Researcher: The target is a TIGR02647 family protein from Gammaproteobacteria, possibly a single domain of it.

Target sequence: MPFSPNHLAELNLLLQFPSTSTQEGIKVHSHSAAPETVQAAQTLYSKGLISQSDGGYLTPLGCEAVELTQKLQSMVAGE

Starting nanobody: QVQLQESGGGLVQPGGSLRLSCAASGFTFSDYSMSWVRQAPGEGREWVSGISRSGGNTDYADSVKGRFTIARDNVKNTLYLLMDSLKSDDTAVYYCAKSSWFHIGGSIEDVDSWGQGTQVTVSS

Predicted complex (target, then binder):
Amino acid sequence: MPFSPNHLAELNLLLQFPSTSTQEGIKVHSHSAAPETVQAAQTLYSKGLISQSDGGYLTPLGCEAVELTQKLQSMVAGE
Amino acid sequence: QVQLQESGGGLVQPGGSLRLSCAASGFTFSDYSMSWVRQAPGEGREWVSGISRSGGNTDYADSVKGRFTIARDNVKNTLYLLMDSLKSDDTAVYYCAKSSWFHIGGSIEDVDSWGQGTQVTVSS
């Protein structure tokens, strides 16, 4: 099964989270953020990758997903 | 004591440019998201732009997207807003704001501290 546009929105949102254990969380505002980003946050939460349905912090599984996504991005995205 | 001091405002013609600065002290600047918020006469505060603690993520209100650029210098503890193609609708007091979280889509409700503001006036 190929990646969908919704999967891309999820991967792009994951990449916005800091990979460190610092205090900066992310909040996605449903009234003003892009609809696909709002849906991506809800879906990432349901998959256990982020701590809240509108953002929060990466879970341990989310950290692993970010590392894999960054590696794939470096291999396939470029000039 | 958290201090945020905006500067760089002034009177400019439509189509002109300004660069706002916000000098930060009293906290570890690189640990916090920063944003610009403006207030036009007789209006509520409107979020303009935000930037993550590292500067790796930025976001903009639709009304300024493509015209304004947010940036930060974590060595100099300074937040910037480069404003191009200014319009009369951009006339406002511009505030620097400190938050613990990065807000996709913007927010003024989770602001830890505000600056004193700098006036931007766009008129012919």

Where does the nanobody sit?

Modeller: Every structure, and every gain or loss described here, is a computational estimate rather than a measurement. The site centers on the target strand from Gly25 to His29, flanked by Glu24 and Ser32, with Gln16 and Tyr57 nearby. The binder's CDR3 loop pairs with that strand, backbone to backbone, while CDR1 and CDR2 meet Glu24. Each mutant is compared with the reference, meaning the best design so far.

Researcher: What do Ser33Val and Phe102Ile do to the binder? Ser33 in CDR1 hydrogen-bonds to target Glu24, and Phe102 in CDR3 pairs with the backbone of target Gly25 and Lys27.

Modeller: Together they are computed to be strongly unfavorable. No reliable pose emerges, so the cause is unclear, although valine lacks serine's hydrogen-bonding hydroxyl.

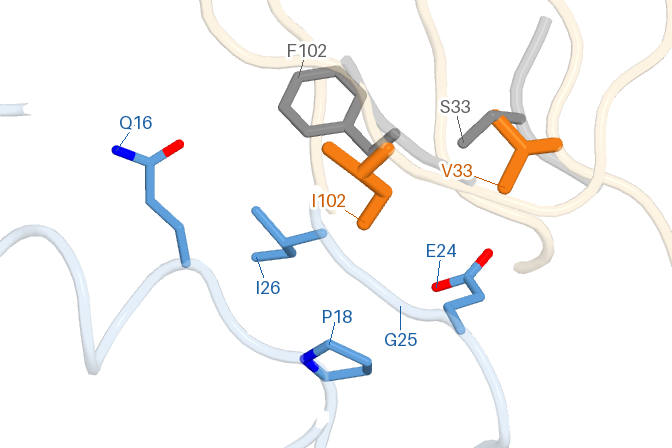
Ser33Val and Phe102Ile near target Glu24, Gly25 and Ile26, with old side chains gray, new ones orange and target residues blue. In every panel, a dashed line is a polar contact in that particular model; a bond that most other predictions lack is treated as absent in the text.

Researcher: And Ser107Leu, where the CDR3 serine rests against target His29?

Modeller: It is computed to be highly unfavorable. Leucine still meets His29 and binder His103 gains contact with target Lys27, but binder Trp101 loses its hydrogen bond to target Tyr57. The extra bulk may shift the loop.

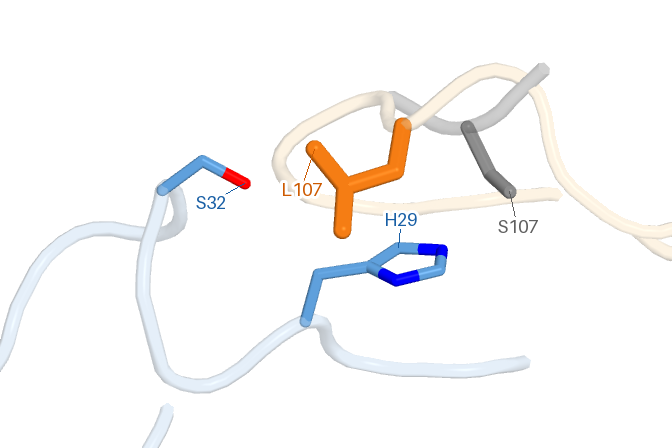
Ser107Leu beside target His29 and Ser32.

Researcher: The backbone of binder Gly105 hydrogen-bonds to target Ser32. What about Gly105Leu?

Modeller: That is computed to be very unfavorable, and the nanobody cannot be placed with confidence. The loop may need glycine's small size or flexibility here.

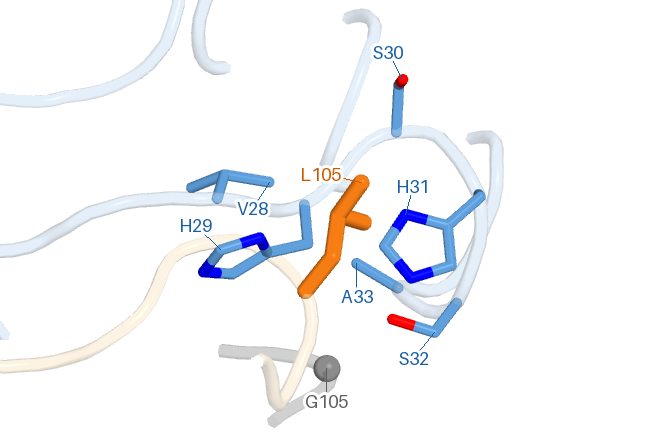
Gly105Leu laid onto the reference pose, near target His29, Ser32 and Ala33.

Researcher: Take Arg53Ser with Trp101Tyr. Arg53 in CDR2 touches target Thr22 and forms a salt bridge and backbone hydrogen bond with Glu24. Trp101 covers target Gly25 through Lys27, Gly56 and Tyr57, hydrogen-bonding to the last.

Modeller: The pair is computed to be favorable and becomes the reference. Ser53 hydrogen-bonds to Glu24 through both side chain and backbone, while Tyr101 loses the Gly56 contact and Tyr57 bond. Binder Ser100 now pairs with target Gly25, and target Lys27 gains contact with binder His103 and a salt bridge to Asp110. Smaller residues may let the loops settle closer, though this mutant cannot separate the two.

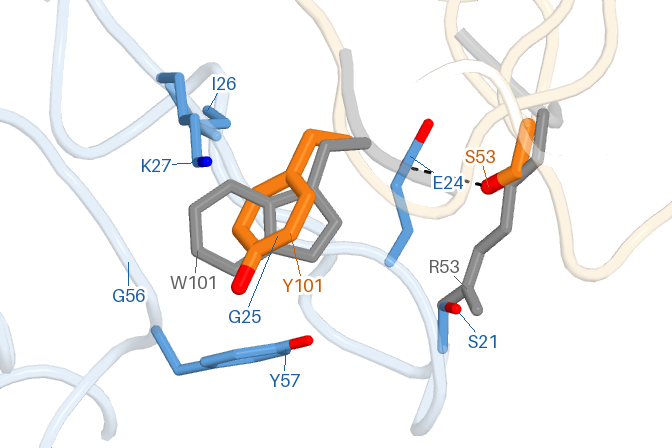
Arg53Ser and Trp101Tyr with target Glu24, Lys27 and Tyr57.

Researcher: What about Ser53Arg plus His103Ser? Ser53 bonds to target Glu24, while His103 lies against target Lys27 and His29, hydrogen-bonding to the latter.

Modeller: This mutant is computed to be strongly unfavorable. Arg53 bonds to target Ser21 and keeps the backbone bond to Glu24, but not the side-chain one. Ser103 retains the His29 bond without the ring's packing. Either loss could matter.

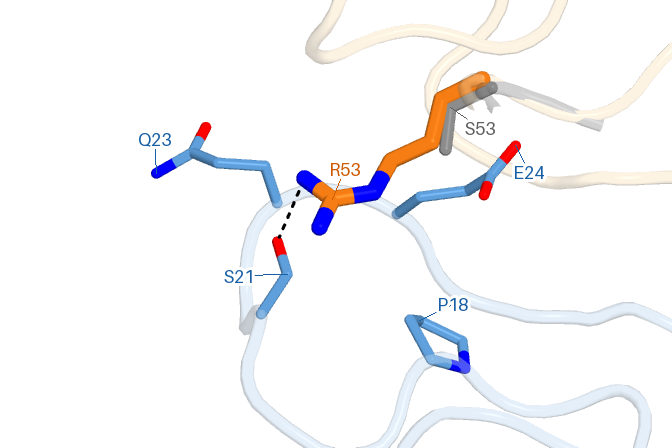
Ser53Arg near target Ser21 and Glu24.

Researcher: Binder Tyr32 only grazes target Gln23 and Glu24. How does Tyr32Asn fare?

Modeller: It is computed to be unfavorable. Asparagine keeps just a faint contact with Glu24, a difference too small to explain much.

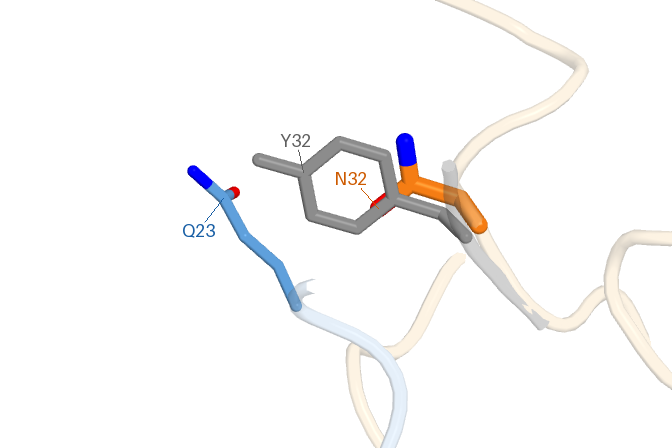
Tyr32Asn beside target Gln23.

Researcher: And Ile104Trp? The isoleucine sits against target Ile26, Val28 and Thr37, and its backbone pairs with Lys27 and His29.

Modeller: The substitution is computed to be highly unfavorable. Tryptophan keeps the pairing and hydrogen-bonds to target Gln16, but loses Ile26. Its broad ring probably fits this hydrophobic patch less well than a compact, branched chain.

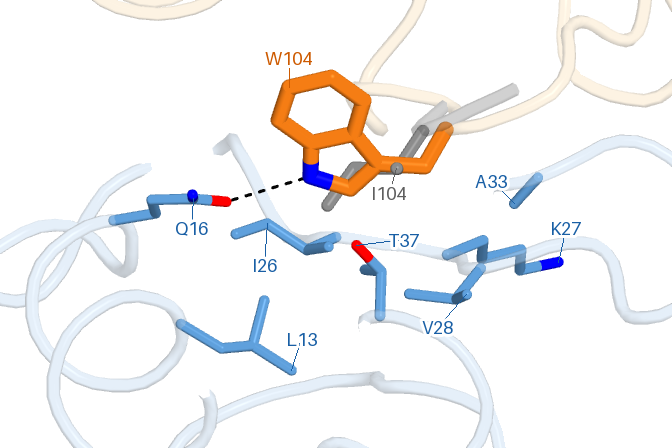
Ile104Trp among target Gln16, Ile26, Val28 and Thr37.

Researcher: Consider Ser52Asn with Gly106Tyr. Ser52 brushes target Glu24, and Gly106 brushes target His29 and Ser32.

Modeller: The combination is computed to be unfavorable. Asn52 makes little contact, Tyr106 leans on Ser32, and CDR1 gains contacts. However, hydrogen bonds from binder Asn57 to target Gln16 and from binder Gly105 to Ser32 disappear, which may outweigh those gains.

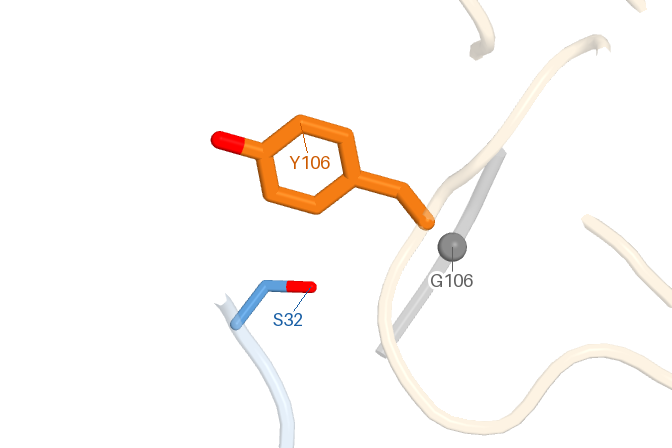
Gly106Tyr next to target Ser32.

Researcher: What of Asp31Arg and Ser33Asn in CDR1? Asp31 contacts target Gln23, and Ser33 hydrogen-bonds to target Glu24.

Modeller: They are computed to be very unfavorable. Both new residues merely skim the target, and the Glu24 bond is gone. Longer side chains may fit poorly here, though neither can be singled out.

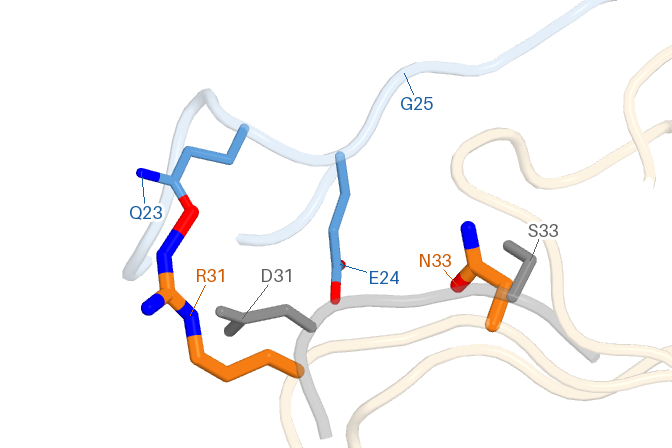
Asp31Arg and Ser33Asn facing target Gln23, Glu24 and Gly25.

Researcher: Binder Tyr101 lies over target Gly25 through Lys27 and Tyr57. What happens with Tyr101Trp?

Modeller: Restoring tryptophan is computed to be favorable, and this mutant, still carrying Ser53, becomes the reference. The larger ring reaches target Gly56 again and probably fills the surface better. Binder Asp31 gains a backbone bond to target Ser21, binder Tyr32 meets Gln23, and binder Ser33 trades its Glu24 bond for packing.

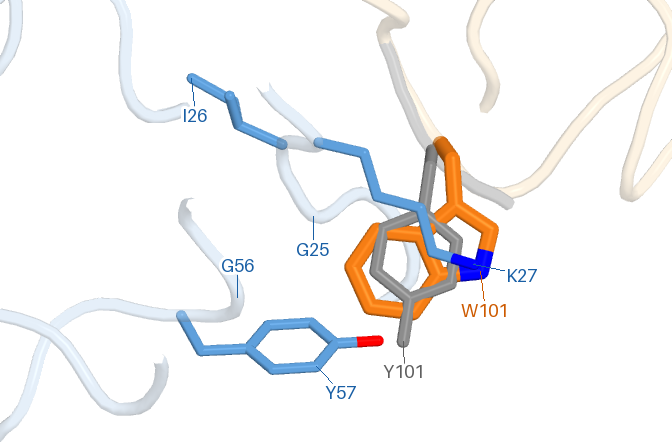
Tyr101Trp against target Ile26, Lys27, Gly56 and Tyr57.

Researcher: How about Asn57Thr with Ser100Glu? Asn57 touches target Gln16 and bonds to its backbone, and Ser100 pairs with target Gly25.

Modeller: Jointly they are computed to be strongly unfavorable. Thr57 still touches Gln16, but both hydrogen bonds vanish, along with several CDR1 contacts. One possibility is that Glu100, now hardly in contact, is repelled by target Glu24.

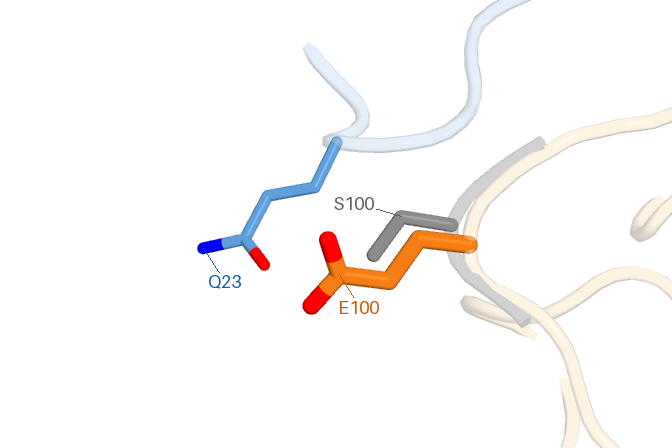
Ser100Glu near target Gln23.

Researcher: And Ser100Gly with Gly105Asp, where the existing backbones bond to target Gly25 and Ser32, respectively?

Modeller: This pair is computed to be highly unfavorable. Gly100 keeps its bond, and Asp105 touches target His29 and bonds to Ser32. But binder Ile104 loses its His29 pairing and Thr37 contact, suggesting that this end of the loop is displaced.

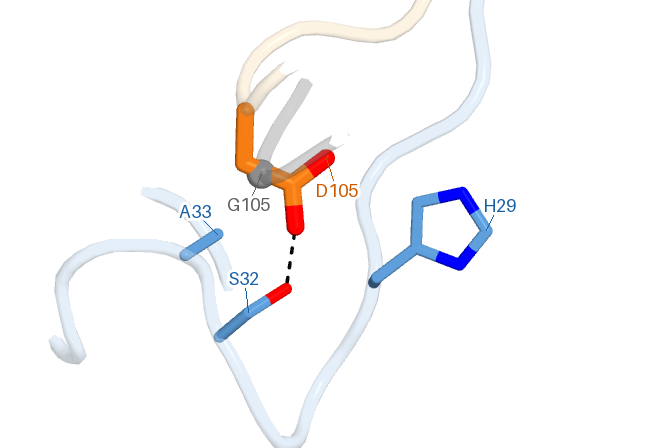
Gly105Asp with target His29, Ser32 and Ala33.

Researcher: What does Ile104Ser do, given isoleucine's contacts with target Ile26, Val28 and Thr37?

Modeller: It is computed to be unfavorable. The backbone pairing survives, but of those contacts only Val28 remains. Serine is probably too small and polar to cover the patch.

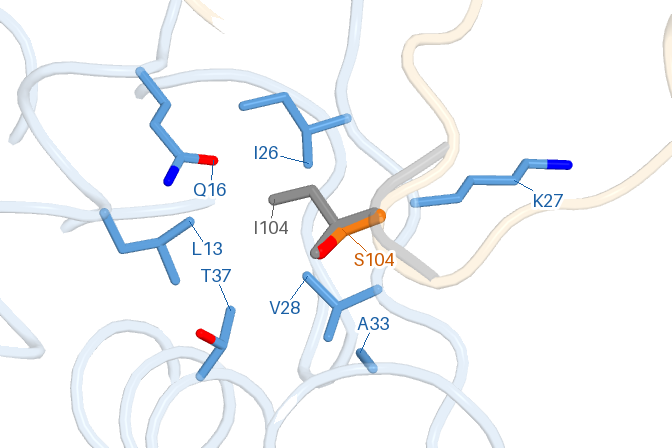
Ile104Ser opposite target Ile26, Val28 and Thr37.

Researcher: And Gly106Ser, at the glycine lightly touching target His29 and Ser32?

Modeller: Serine there is computed to be unfavorable. Its backbone bonds to Ser32 while binder Gly105 loses that bond, and binder Ile104 leaves target Thr37. As in the Tyr106 mutant, a side chain may reshape the turn.

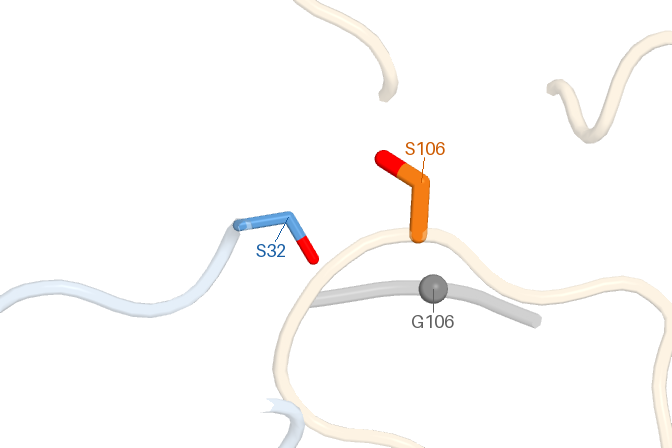
Gly106Ser beside target Ser32.

Researcher: Take Asp31Ile with Phe102Leu. Asp31 bonds to target Ser21 and touches Gln23, and Phe102 pairs with the target strand.

Modeller: The mutant is computed to be very unfavorable. Leu102 keeps the pairing and contacts target Glu24 and Ile26, while Ile31 keeps only Gln23 and binder Ile104 loses target Thr37. Those losses may contribute, but hardly explain so large an effect.

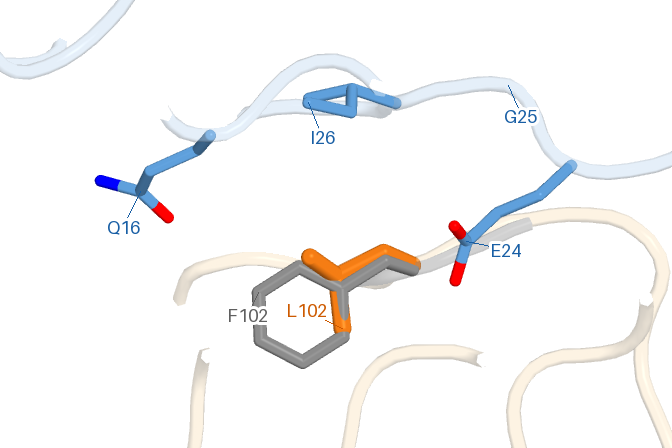
Phe102Leu near target Glu24, Gly25 and Ile26.

Researcher: Binder Asp110 forms a salt bridge with target Lys27. What follows from Asp110Arg?

Modeller: Reversing the charge is computed to be strongly unfavorable. Arginine finds no lasting partner on the target, and several CDR1 contacts go too. Attraction to the lysine has probably become repulsion.

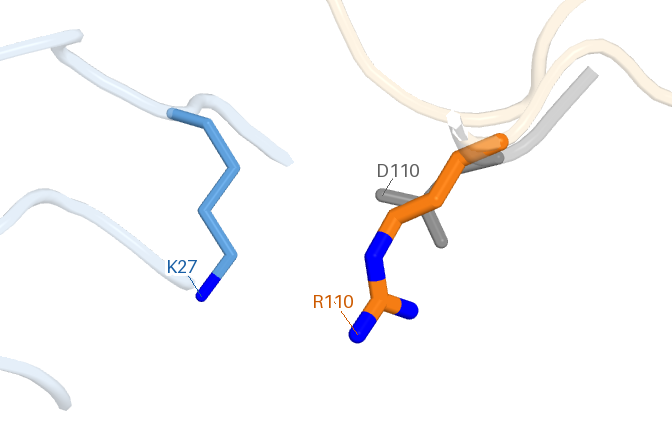
Asp110Arg with target Lys27.

Researcher: What about Gly105Glu, replacing the glycine whose backbone bonds to target Ser32?

Modeller: It is computed to be highly unfavorable. Glutamate touches target Ser32 and Ala33, but that bond is lost, as is binder Ile104's pairing with His29. Alongside the leucine and aspartate mutants, this suggests the turn accommodates side chains poorly.

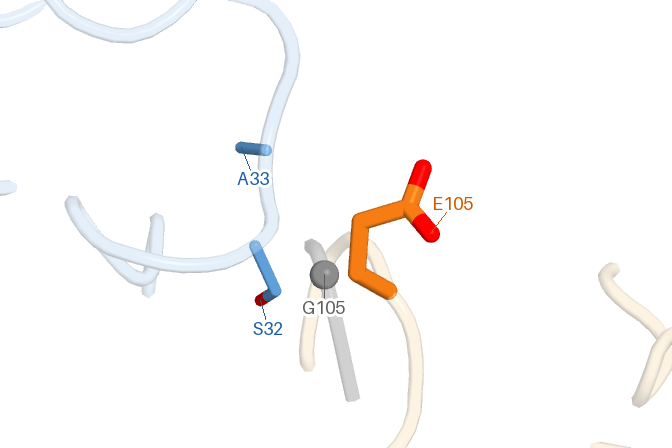
Gly105Glu against target Ser32 and Ala33.

Researcher: Which design comes out best overall?

Modeller: The one whose only net substitution is Arg53Ser: QVQLQESGGGLVQPGGSLRLSCAASGFTFSDYSMSWVRQAPGEGREWVSGISSSGGNTDYADSVKGRFTIARDNVKNTLYLLMDSLKSDDTAVYYCAKSSWFHIGGSIEDVDSWGQGTQVTVSS

Relative to the start, that single change is computed to be strongly favorable, with a confidently predicted interface.

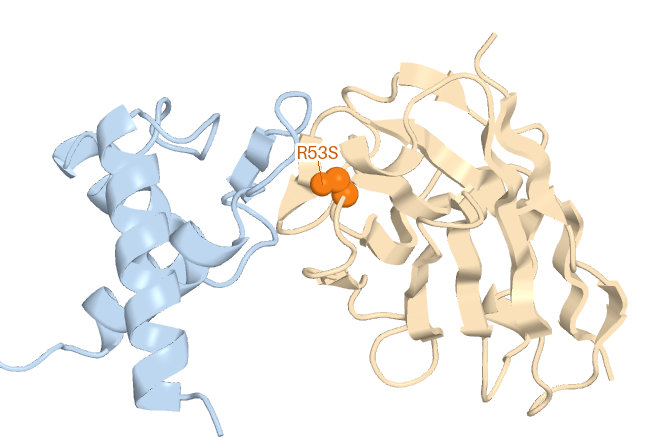
The whole final complex, with the target pale blue, the binder pale orange and the Arg53Ser side chain as orange spheres.

Researcher: So what does this target want from a binder?

Modeller: The predictions favor a CDR3 whose backbone at positions 100, 102 and 104 pairs with target Gly25, Lys27 and His29. Around that pairing, they prefer a large aromatic at binder position 101, a medium-sized hydrophobic residue at 104, glycines at 105 and 106, and a negative charge at 110 facing target Lys27. At binder position 53, a small hydrogen-bonding serine suits target Glu24 better than arginine, despite arginine's complementary charge.

They also favor keeping binder Tyr32 and Ser107. The case for its Asp31, Ser33, Ser52, Asn57, Ser100, Phe102 and His103 is less certain, since those change only in double mutants. The things to avoid are side chains in the glycine turn, extra bulk at 104 or 107, a small polar residue at 104 and positive charge at 110. In these models, new contacts do not make up for disturbed strand pairing.